The target was a putative helicase from Micrococcaceae, possibly a single domain of it.

Target sequence: MMVRNALFRRVELFADERDRILGELDEVSGWDADAWADAMDDYFDAYDDIYTDAEARSPKLVQIDDNVREHPGIWKVQQTFADPEDNFDWGIRAEVDLAASDDAGYPVLKILSVGEF

Starting minibinder sequence: GELPEEVKKLAKEYAIEVVVLNQPLNPIVVEIIKKDGKIVAILEFDPDSNIVEVFADGEEPKYYKIKSAEEFKKILLEAKKKYKGVAKVYFM

Backbone model:
């Protein structure tokens, strides 16, 4: 299942400030274009850039909590942003709906937050 | 299937370092790292689809649906040569 691709595509869209496209992806989970734009405003107040190169794509910047005993049918996932100061204190927190993802044939994400950890 | 385990074995064979992250689905991820420590390319094998993604700076990602571990080996060795780096593998 290509969870890393789904998360990193959102990092790329965030870097391009494509809040409308991100909203189309995530409005079902309550993350519409305005929510994404607000997160961008806050991030770009703190940092001048967000990286989307191979360093930013490192598997070290993705964490997956698969404890389905505590959250049945759900993985909790986090994509950390690569910032210019190497603080790694911002990112996307989301859930993967395992049943919906199996039905869809691609990861079905619910964005929980985009912000400082 | 047998293919994910064969890819895992090949990735370990050609990597200078292996990192285990204790993740549930376990794409096999290979970083290509230059001598200065910079990551310049990433290969990701998805065991569900048998697709290898090759992600590199300044290039469109490339996708290969593989049917054998030999196809993975070819992609890995070509990436090491093209990007002039060593492999570090992550089992997620």
């Amino acid at each position: 299942m290509m969870v890393r691709n789904a998360l990193f595509r959102r990092v790329e869209l965030f870097a391009d400030e494509r809040d409308r496209i991100l909203g189309e992806l995530d409005e079902v989970s309550g993350w519409d274009a305005d929510a994404w734009a607000d997160a961008m405003d806050d991030y770009f107040d703190a940092y001048d850039d967000i990286y989307t190169d191979a360093e930013a794509r490192s598997p070290k910047l993705v964490q997956i909590d698969d404890n389905v005993r505590e959250h049945p049918g759900i993985w909790k996932v986090q994509q950390t942003f690569a910032d210019p100061e190497d603080n790694f204190d911002w990112g996307i927190r989301a859930e993967v709906d395992l049943a919906a993802s199996d039905d869809a044939g691609y990861p079905v994400l619910k964005i929980l937050s985009v912000g400082e950890f | 299937g047998e293919l994910p385990e064969e890819v895992k074995k090949l990735a370990k064979e050609y990597a200078i370092e292996v990192v285990v992250l204790n993740q549930p689905l376990n794409p096999i991820v290979v970083e290509i790292i230059k001598k200065d420590g910079k990551i310049v390319a990433i290969l990701e094998f998805d065991p569900d689809s048998n697709i290898v993604e090759v992600f590199a700076d300044g290039e469109e990602p490339k996708y290969y649906k593989i049917k054998s571990a030999e196809e993975f080996k070819k992609i890995l060795l070509e990436a090491k040569k093209k990007y002039k780096g060593v492999a570090k593998v992550y089992f997620m």

All structures and binding effects described here were computational predictions, not measurements.

The first candidate introduced P4Y and P24F into the starting binder. P4, in the first helix, had no stable target contact, while loop residue P24 lay against target I64, D66 and W75. The variant was predicted to bind more tightly than the starting design and became the current lead. Y4 made no stable contact either, and F24 kept D66 and W75 but lost I64, as did binder Q23. Binder D48 gained packing against target M1. These shifts did not clearly explain the gain, and neither mutation could be credited individually.

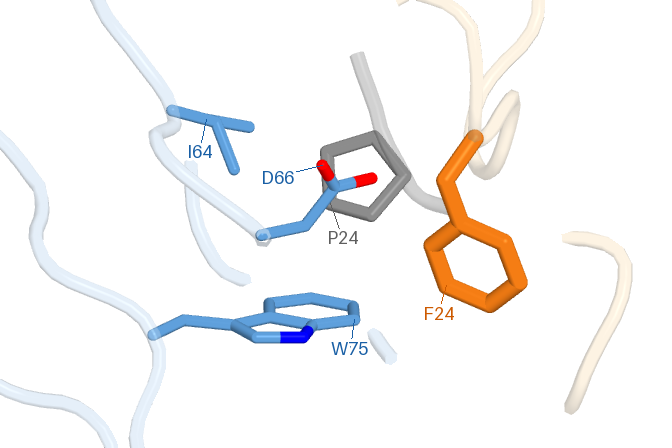
P24F beside target I64, D66 and W75, with the old side chain in gray, the new one in orange and target residues in blue. These views use one predicted model apiece and draw its polar contacts as dashes; the text counts only contacts that most of the models share.

The next candidate combined the loop mutations Q23N, F24P and P61S. Of the outgoing residues, only F24 had stable contacts, with target D66 and W75. In the modelled complex, this variant bound more favorably than the current lead and replaced it. N23 and the restored P24 both packed against target I64, while S61 had no partner. Renewed coverage of that hydrophobic side chain may have helped, although the three mutations were not separated.

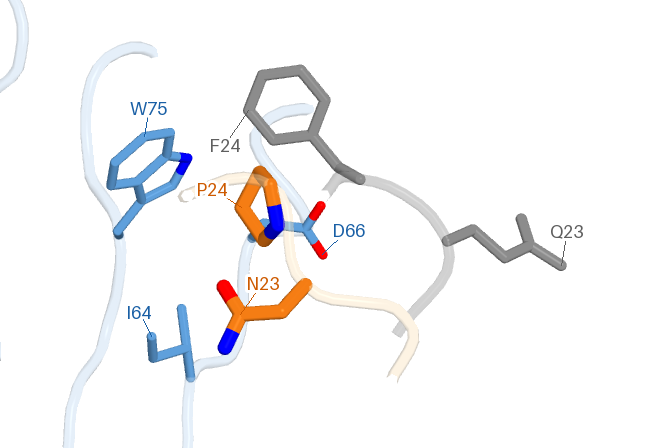
F24P and Q23N with target I64, D66 and W75.

D46Y and E53P altered the binder's third and fourth strands. D46 had rested on target M1 and M2 and hydrogen-bonded to the M1 backbone, while E53 had formed a hydrogen bond to target N5 and a salt bridge with R57. Compared with the current lead, the candidate showed a large loss of predicted affinity. Y46 kept the packing without the hydrogen bond, and P53 only grazed target M2. The lost polar bonds probably contributed, and proline, which lacks a backbone NH, may also have disturbed the sheet.

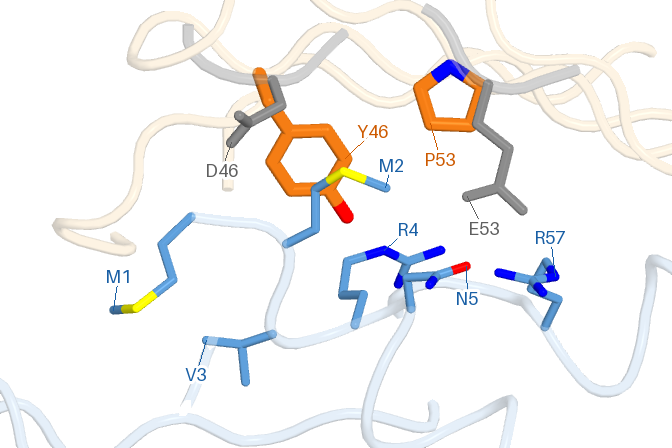
D46Y and E53P with target M1, M2, V3, R4, N5 and R57.

P27A replaced a proline in the binder's second strand that had no persistent target contact. The computed verdict was a gain, and this candidate became the current lead. A27 also stayed off the target, but nearby binder L25 now packed against target R4. The benefit was therefore probably indirect, perhaps arising from a more relaxed strand that let the preceding loop settle.

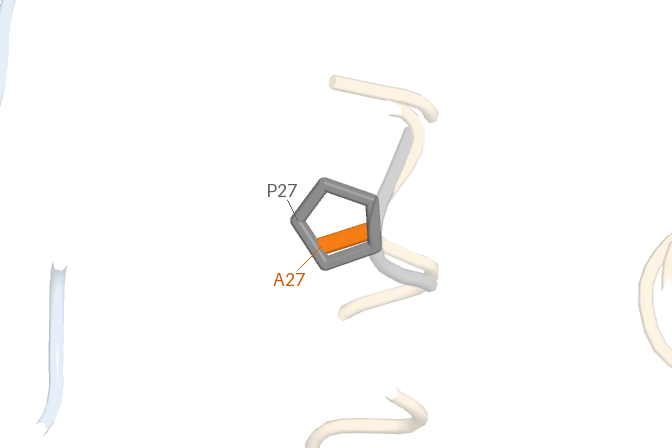
P27A, with no target residue near enough to be drawn.

I39A, E44L and D48N were applied together. Loop residue I39 had lain against target A54 and E55, with a backbone hydrogen bond to E55. E44 had packed on target R4 and formed salt bridges with R4 and R57, and D48 had contacted target M1 and hydrogen-bonded to its backbone. Predicted binding dropped sharply. A39 retained A54 and the backbone bond, L44 retained only the packing on R4, and N48 disengaged. Removing an acid from between two arginines was a plausible cause, though the other mutations also cost contacts.

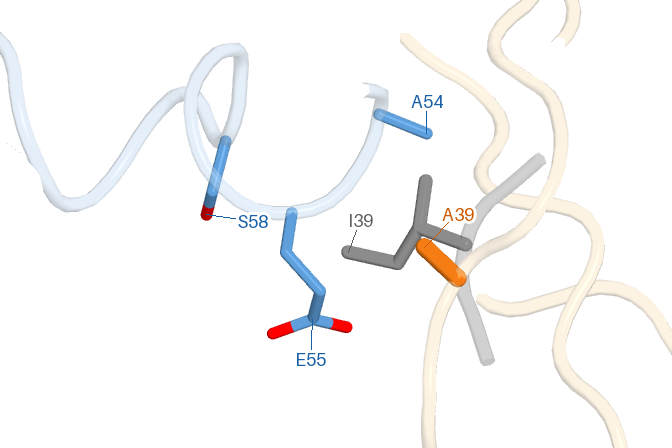
I39A with target A54, E55 and S58.

A41D placed an acid in the third strand, where the alanine had just brushed target A54. The variant appeared, by prediction, to bind about as strongly as the current lead, which was retained. D41 was equally peripheral, suggesting that the new charge was too far from the interface to matter.

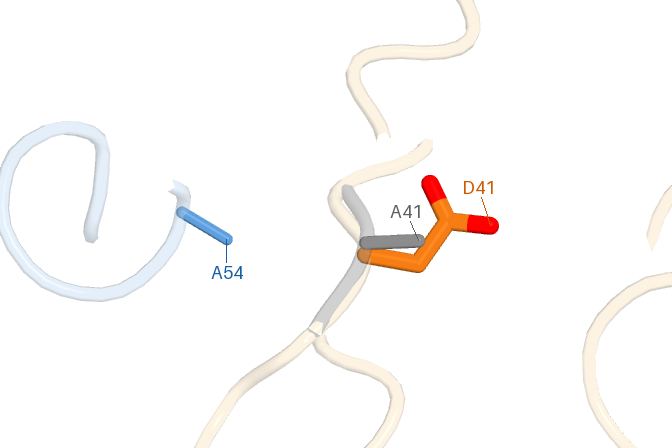
A41D near target A54.

The following candidate carried L25D and I39V. Binder L25 had covered target V3, R4, I64 and W75, while I39 had contacted A54 and E55. Taken as a whole, the variant was expected to bind about as tightly as the current lead and was not adopted. D25 lost V3, kept I64 and W75, and formed a salt bridge with R4, while V39 preserved the isoleucine's contacts. The new charge pair may have offset reduced hydrophobic burial.

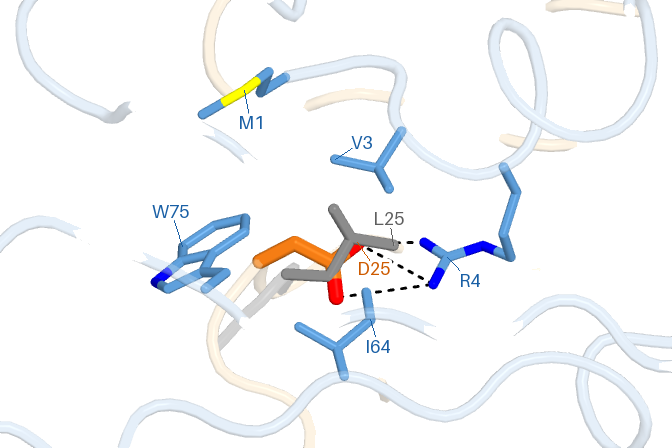
L25D with target M1, V3, R4, I64 and W75.

M92Y changed the binder's last residue, which had leaned on target R4 and P59 from the sixth strand. In the modelled complex, the variant bound less favorably than the current lead. Y92 kept both partners, reached target I64, and hydrogen-bonded to R4 and the P59 backbone, while binder P24 lost I64. The added contacts did not explain the decline, although the rigid ring may have fitted less easily than a flexible methionine.

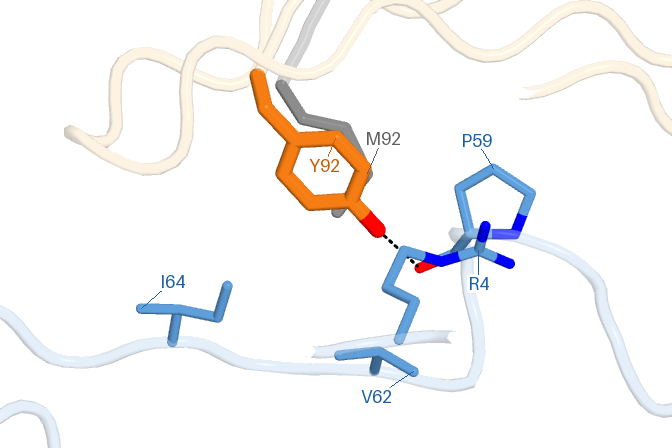
M92Y with target R4, P59, V62 and I64.

V29S and E44R were then combined. V29, in the second strand, had rested on target P59, and E44 had bridged target R4 and R57. Relative to the current lead, this binder showed a large fall in predicted affinity. S29 stayed on P59 and hydrogen-bonded to R4, but R44 set a positive charge beside R4 and both salt bridges disappeared. Backbone hydrogen bonds to target M1 and E55 were also lost. Charge reversal was the likelier cause, though it was not isolated.

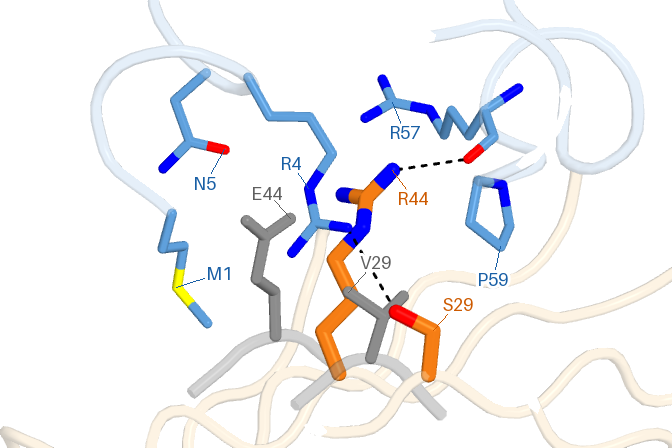
E44R and V29S with target M1, R4, N5, R57 and P59.

E31K, I42L and Y90R altered three binder strands. E31 had hydrogen-bonded to target S58 and packed on P59, I42 had contacted A54 and R57, and Y90 had lain against P59 and K60. The computed result was a large loss. No reliable binding pose emerged, so new contacts could not be assigned. Two added positive charges near target K60, together with removal of the acceptor for S58, may have been responsible.

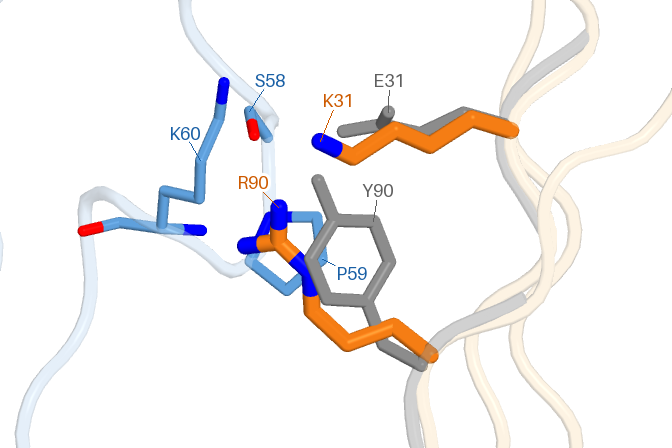
Y90R and E31K, overlaid on the earlier design's pose, with target S58, P59 and K60.

Another candidate carried D46S, F55L and D57P. Binder D46 had engaged target M1 and M2, and F55, in the fourth strand, had packed against target F8, D53, A54 and R57. Binder loop residue D57 had hydrogen-bonded to the target A54 backbone while touching the like-charged D53. Predicted binding fell steeply. S46 lost its contacts, L55 kept only R57, and P57 touched D53 and A54 without the hydrogen bond. Any relief of charge repulsion was apparently outweighed by losses across the interface.

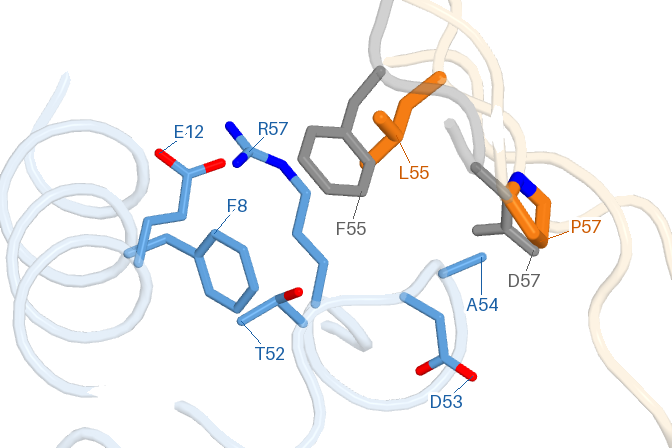
F55L and D57P with target F8, E12, T52, D53, A54 and R57.

P24I replaced the binder proline lying against target I64, D66 and W75. The variant seemed in the prediction to bind about as strongly as the current lead, which stayed in place. I24 kept those partners and added target D65, while binder N23 lost I64. The site evidently accepted another nonpolar side chain without rewarding its longer reach.

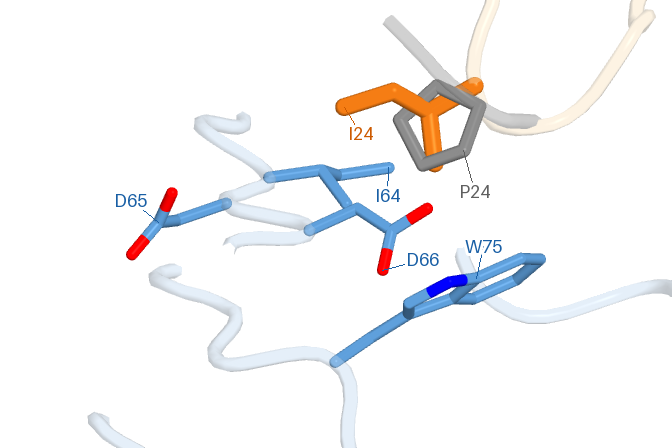
P24I with target I64, D65, D66 and W75.

L25G was paired with D46Y. L25 had spanned target V3, R4, I64 and W75, and D46 had packed on M1 and M2 and bonded to the M1 backbone. Taken together, the mutations were expected to leave binding far weaker than in the current lead. G25 had no lasting contact, and Y46 retained only M2. Unlike aspartate earlier, glycine left no side chain to cover the patch around I64 and W75, which probably compounded the loss at M1.

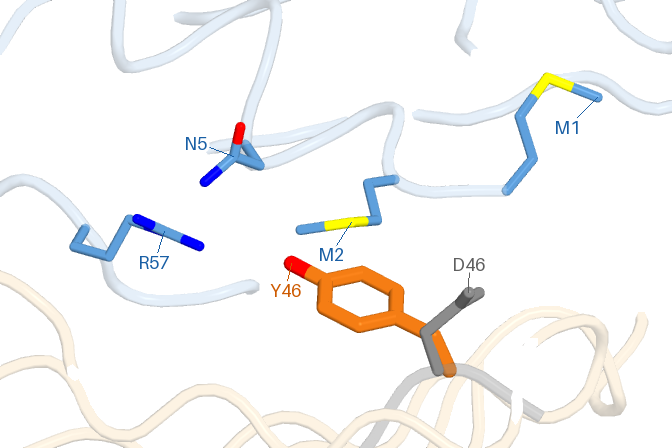
D46Y with target M1, M2, N5 and R57.

E44D shortened the binder acid that had packed on target R4 and paired with R4 and R57. In the modelled complex, the variant bound less favorably than the current lead. D44 preserved both salt bridges but no longer packed against R4. This single mutation suggested that charge alone was insufficient, and that glutamate's extra methylene supplied useful reach and packing.

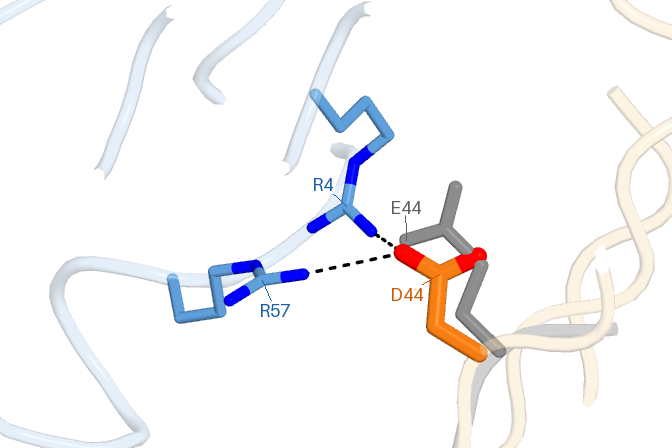
E44D with target R4 and R57.

E53K and D57W removed two binder acids. E53 had bonded to target N5 and R57, and D57 had contacted target D53 and the A54 backbone. Against the current lead, the candidate showed a large loss of predicted affinity. The complex could not be modelled with confidence. Lysine would have faced the positive charge of R57, and tryptophan may have been too bulky for its site, but their contributions remained unresolved.

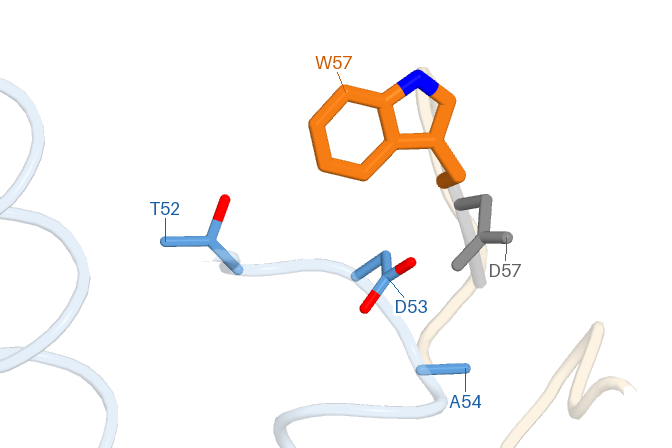
D57W, overlaid on the earlier design's pose, with target T52, D53 and A54.

E31R, E44D and E53D replaced three binder glutamates. E31 had contacted target S58 and P59, E44 had paired with R4 and R57, and E53 had engaged N5 and R57. The computed verdict was a large loss, with no dependable pose. E44D alone had produced a smaller decline, so the charge reversal at position 31, the shorter acid at position 53, or both probably added to it.

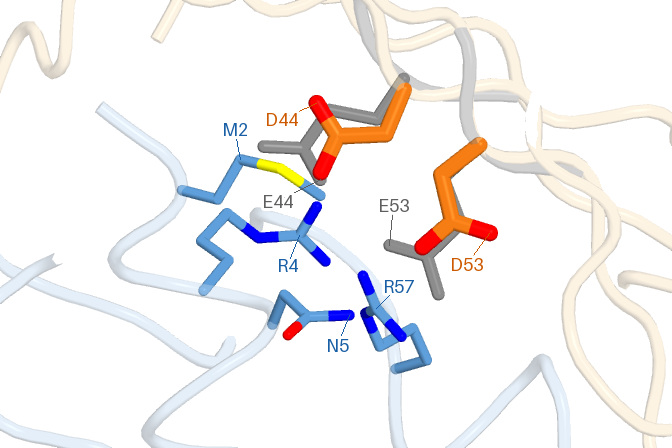
E44D and E53D, overlaid on the earlier design's pose, with target M2, R4, N5 and R57.

P24T, V40S and F55L were examined next. Binder P24 had lain against target I64, D66 and W75, V40 had skimmed A54, and F55 had contacted F8, D53, A54 and R57. Predicted binding dropped. T24 kept the proline's partners and added a hydrogen bond to D66, S40 remained marginal, and L55 lost D53. Binder N23 and Y63 also lost packing on target I64 and M2, respectively. Leucine may have filled the site less well than phenylalanine, although its effect was not isolated.

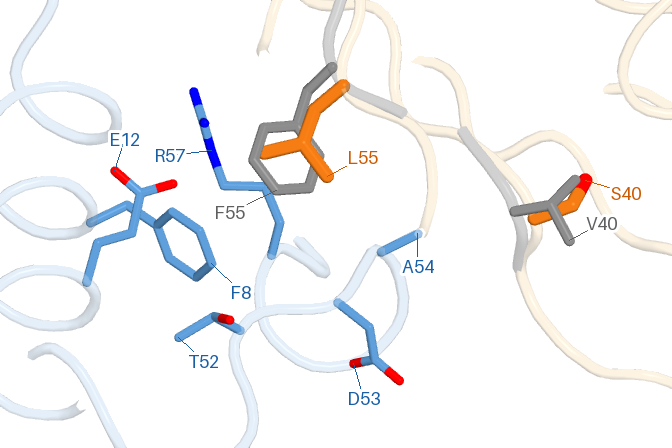
F55L and V40S with target F8, E12, T52, D53, A54 and R57.

A further candidate combined E44W, Y63S and M92A. Binder E44 had bridged target R4 and R57, and M92 had rested on R4 and P59. Y63, in the fifth strand, had packed on target M2 and hydrogen-bonded to N5. The variant appeared in the prediction to bind far less strongly than the current lead. W44 contacted M1, R4 and P59 and hydrogen-bonded to the R57 backbone, while S63 and A92 lost contact. Binder E53 gained a salt bridge with R4, but this and the large ring apparently could not offset the missing acid and two truncated side chains.

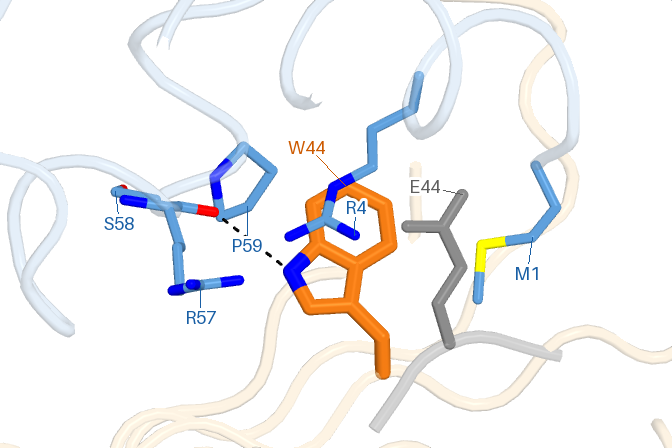
E44W with target M1, R4, R57, S58 and P59.

E31M replaced the second-strand glutamate that had hydrogen-bonded to target S58 and packed on P59. On its own, this mutation was expected to make binding far weaker than in the current lead, and no reliable pose was found. Methionine offered similar length without the carboxylate. Since the candidates with lysine or arginine here had also lacked a reliable pose, the acid and its bond to S58 probably helped to position the binder.

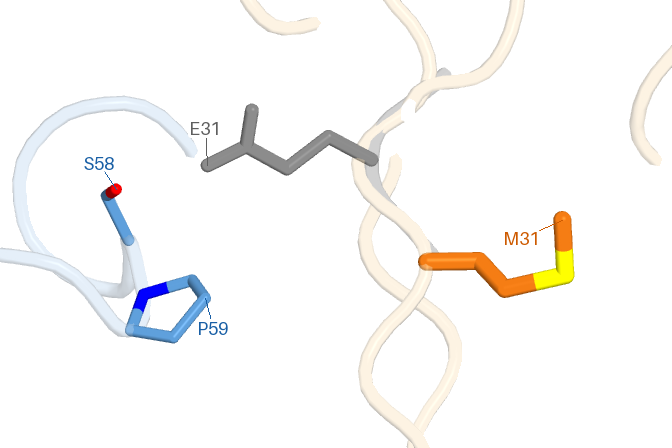
E31M, overlaid on the earlier design's pose, with target S58 and P59.

The best design overall was the fourth candidate, which differed from the start by P4Y, Q23N, P27A and P61S. It was predicted to bind far better than the starting design, with a confidently modelled interface, although only N23 among the new residues made a stable target contact.

Final binder sequence: GELYEEVKKLAKEYAIEVVVLNNPLNAIVVEIIKKDGKIVAILEFDPDSNIVEVFADGEESKYYKIKSAEEFKKILLEAKKKYKGVAKVYFM

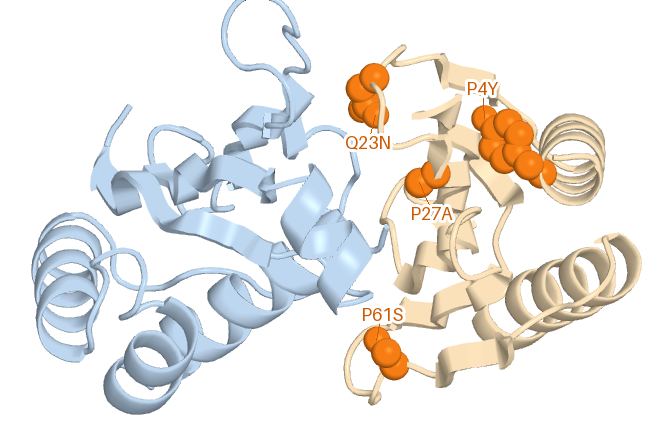
The final complex, with the target in pale blue, the binder in pale orange and side chains that differ from the start as orange spheres.

For this target, the predictions favored acidic side chains on the binder's sheet. Single mutations gave the firmest support to E31, facing target S58 and P59, and to a full-length glutamate at position 44, between target R4 and R57. Combined mutations suggested keeping E53 for target N5 and R57, and D46 and D48 for the target's N-terminal M1.

Around these acids, the predictions favored nonpolar packing: F55 near target F8 and A54, isoleucine or valine at position 39, a flexible M92 against target R4 and P59, and P24 and L25 over target I64 and W75. Isoleucine at position 24 and aspartate at 41 were tolerated, as was aspartate at 25 alongside I39V. Alanine was preferred to proline at position 27, just off the interface. The predictions disfavored neutralizing, reversing or shortening the central acids, truncating the packing residues, and adding aromatic bulk at positions 44, 46 or 92, even where it created new contacts.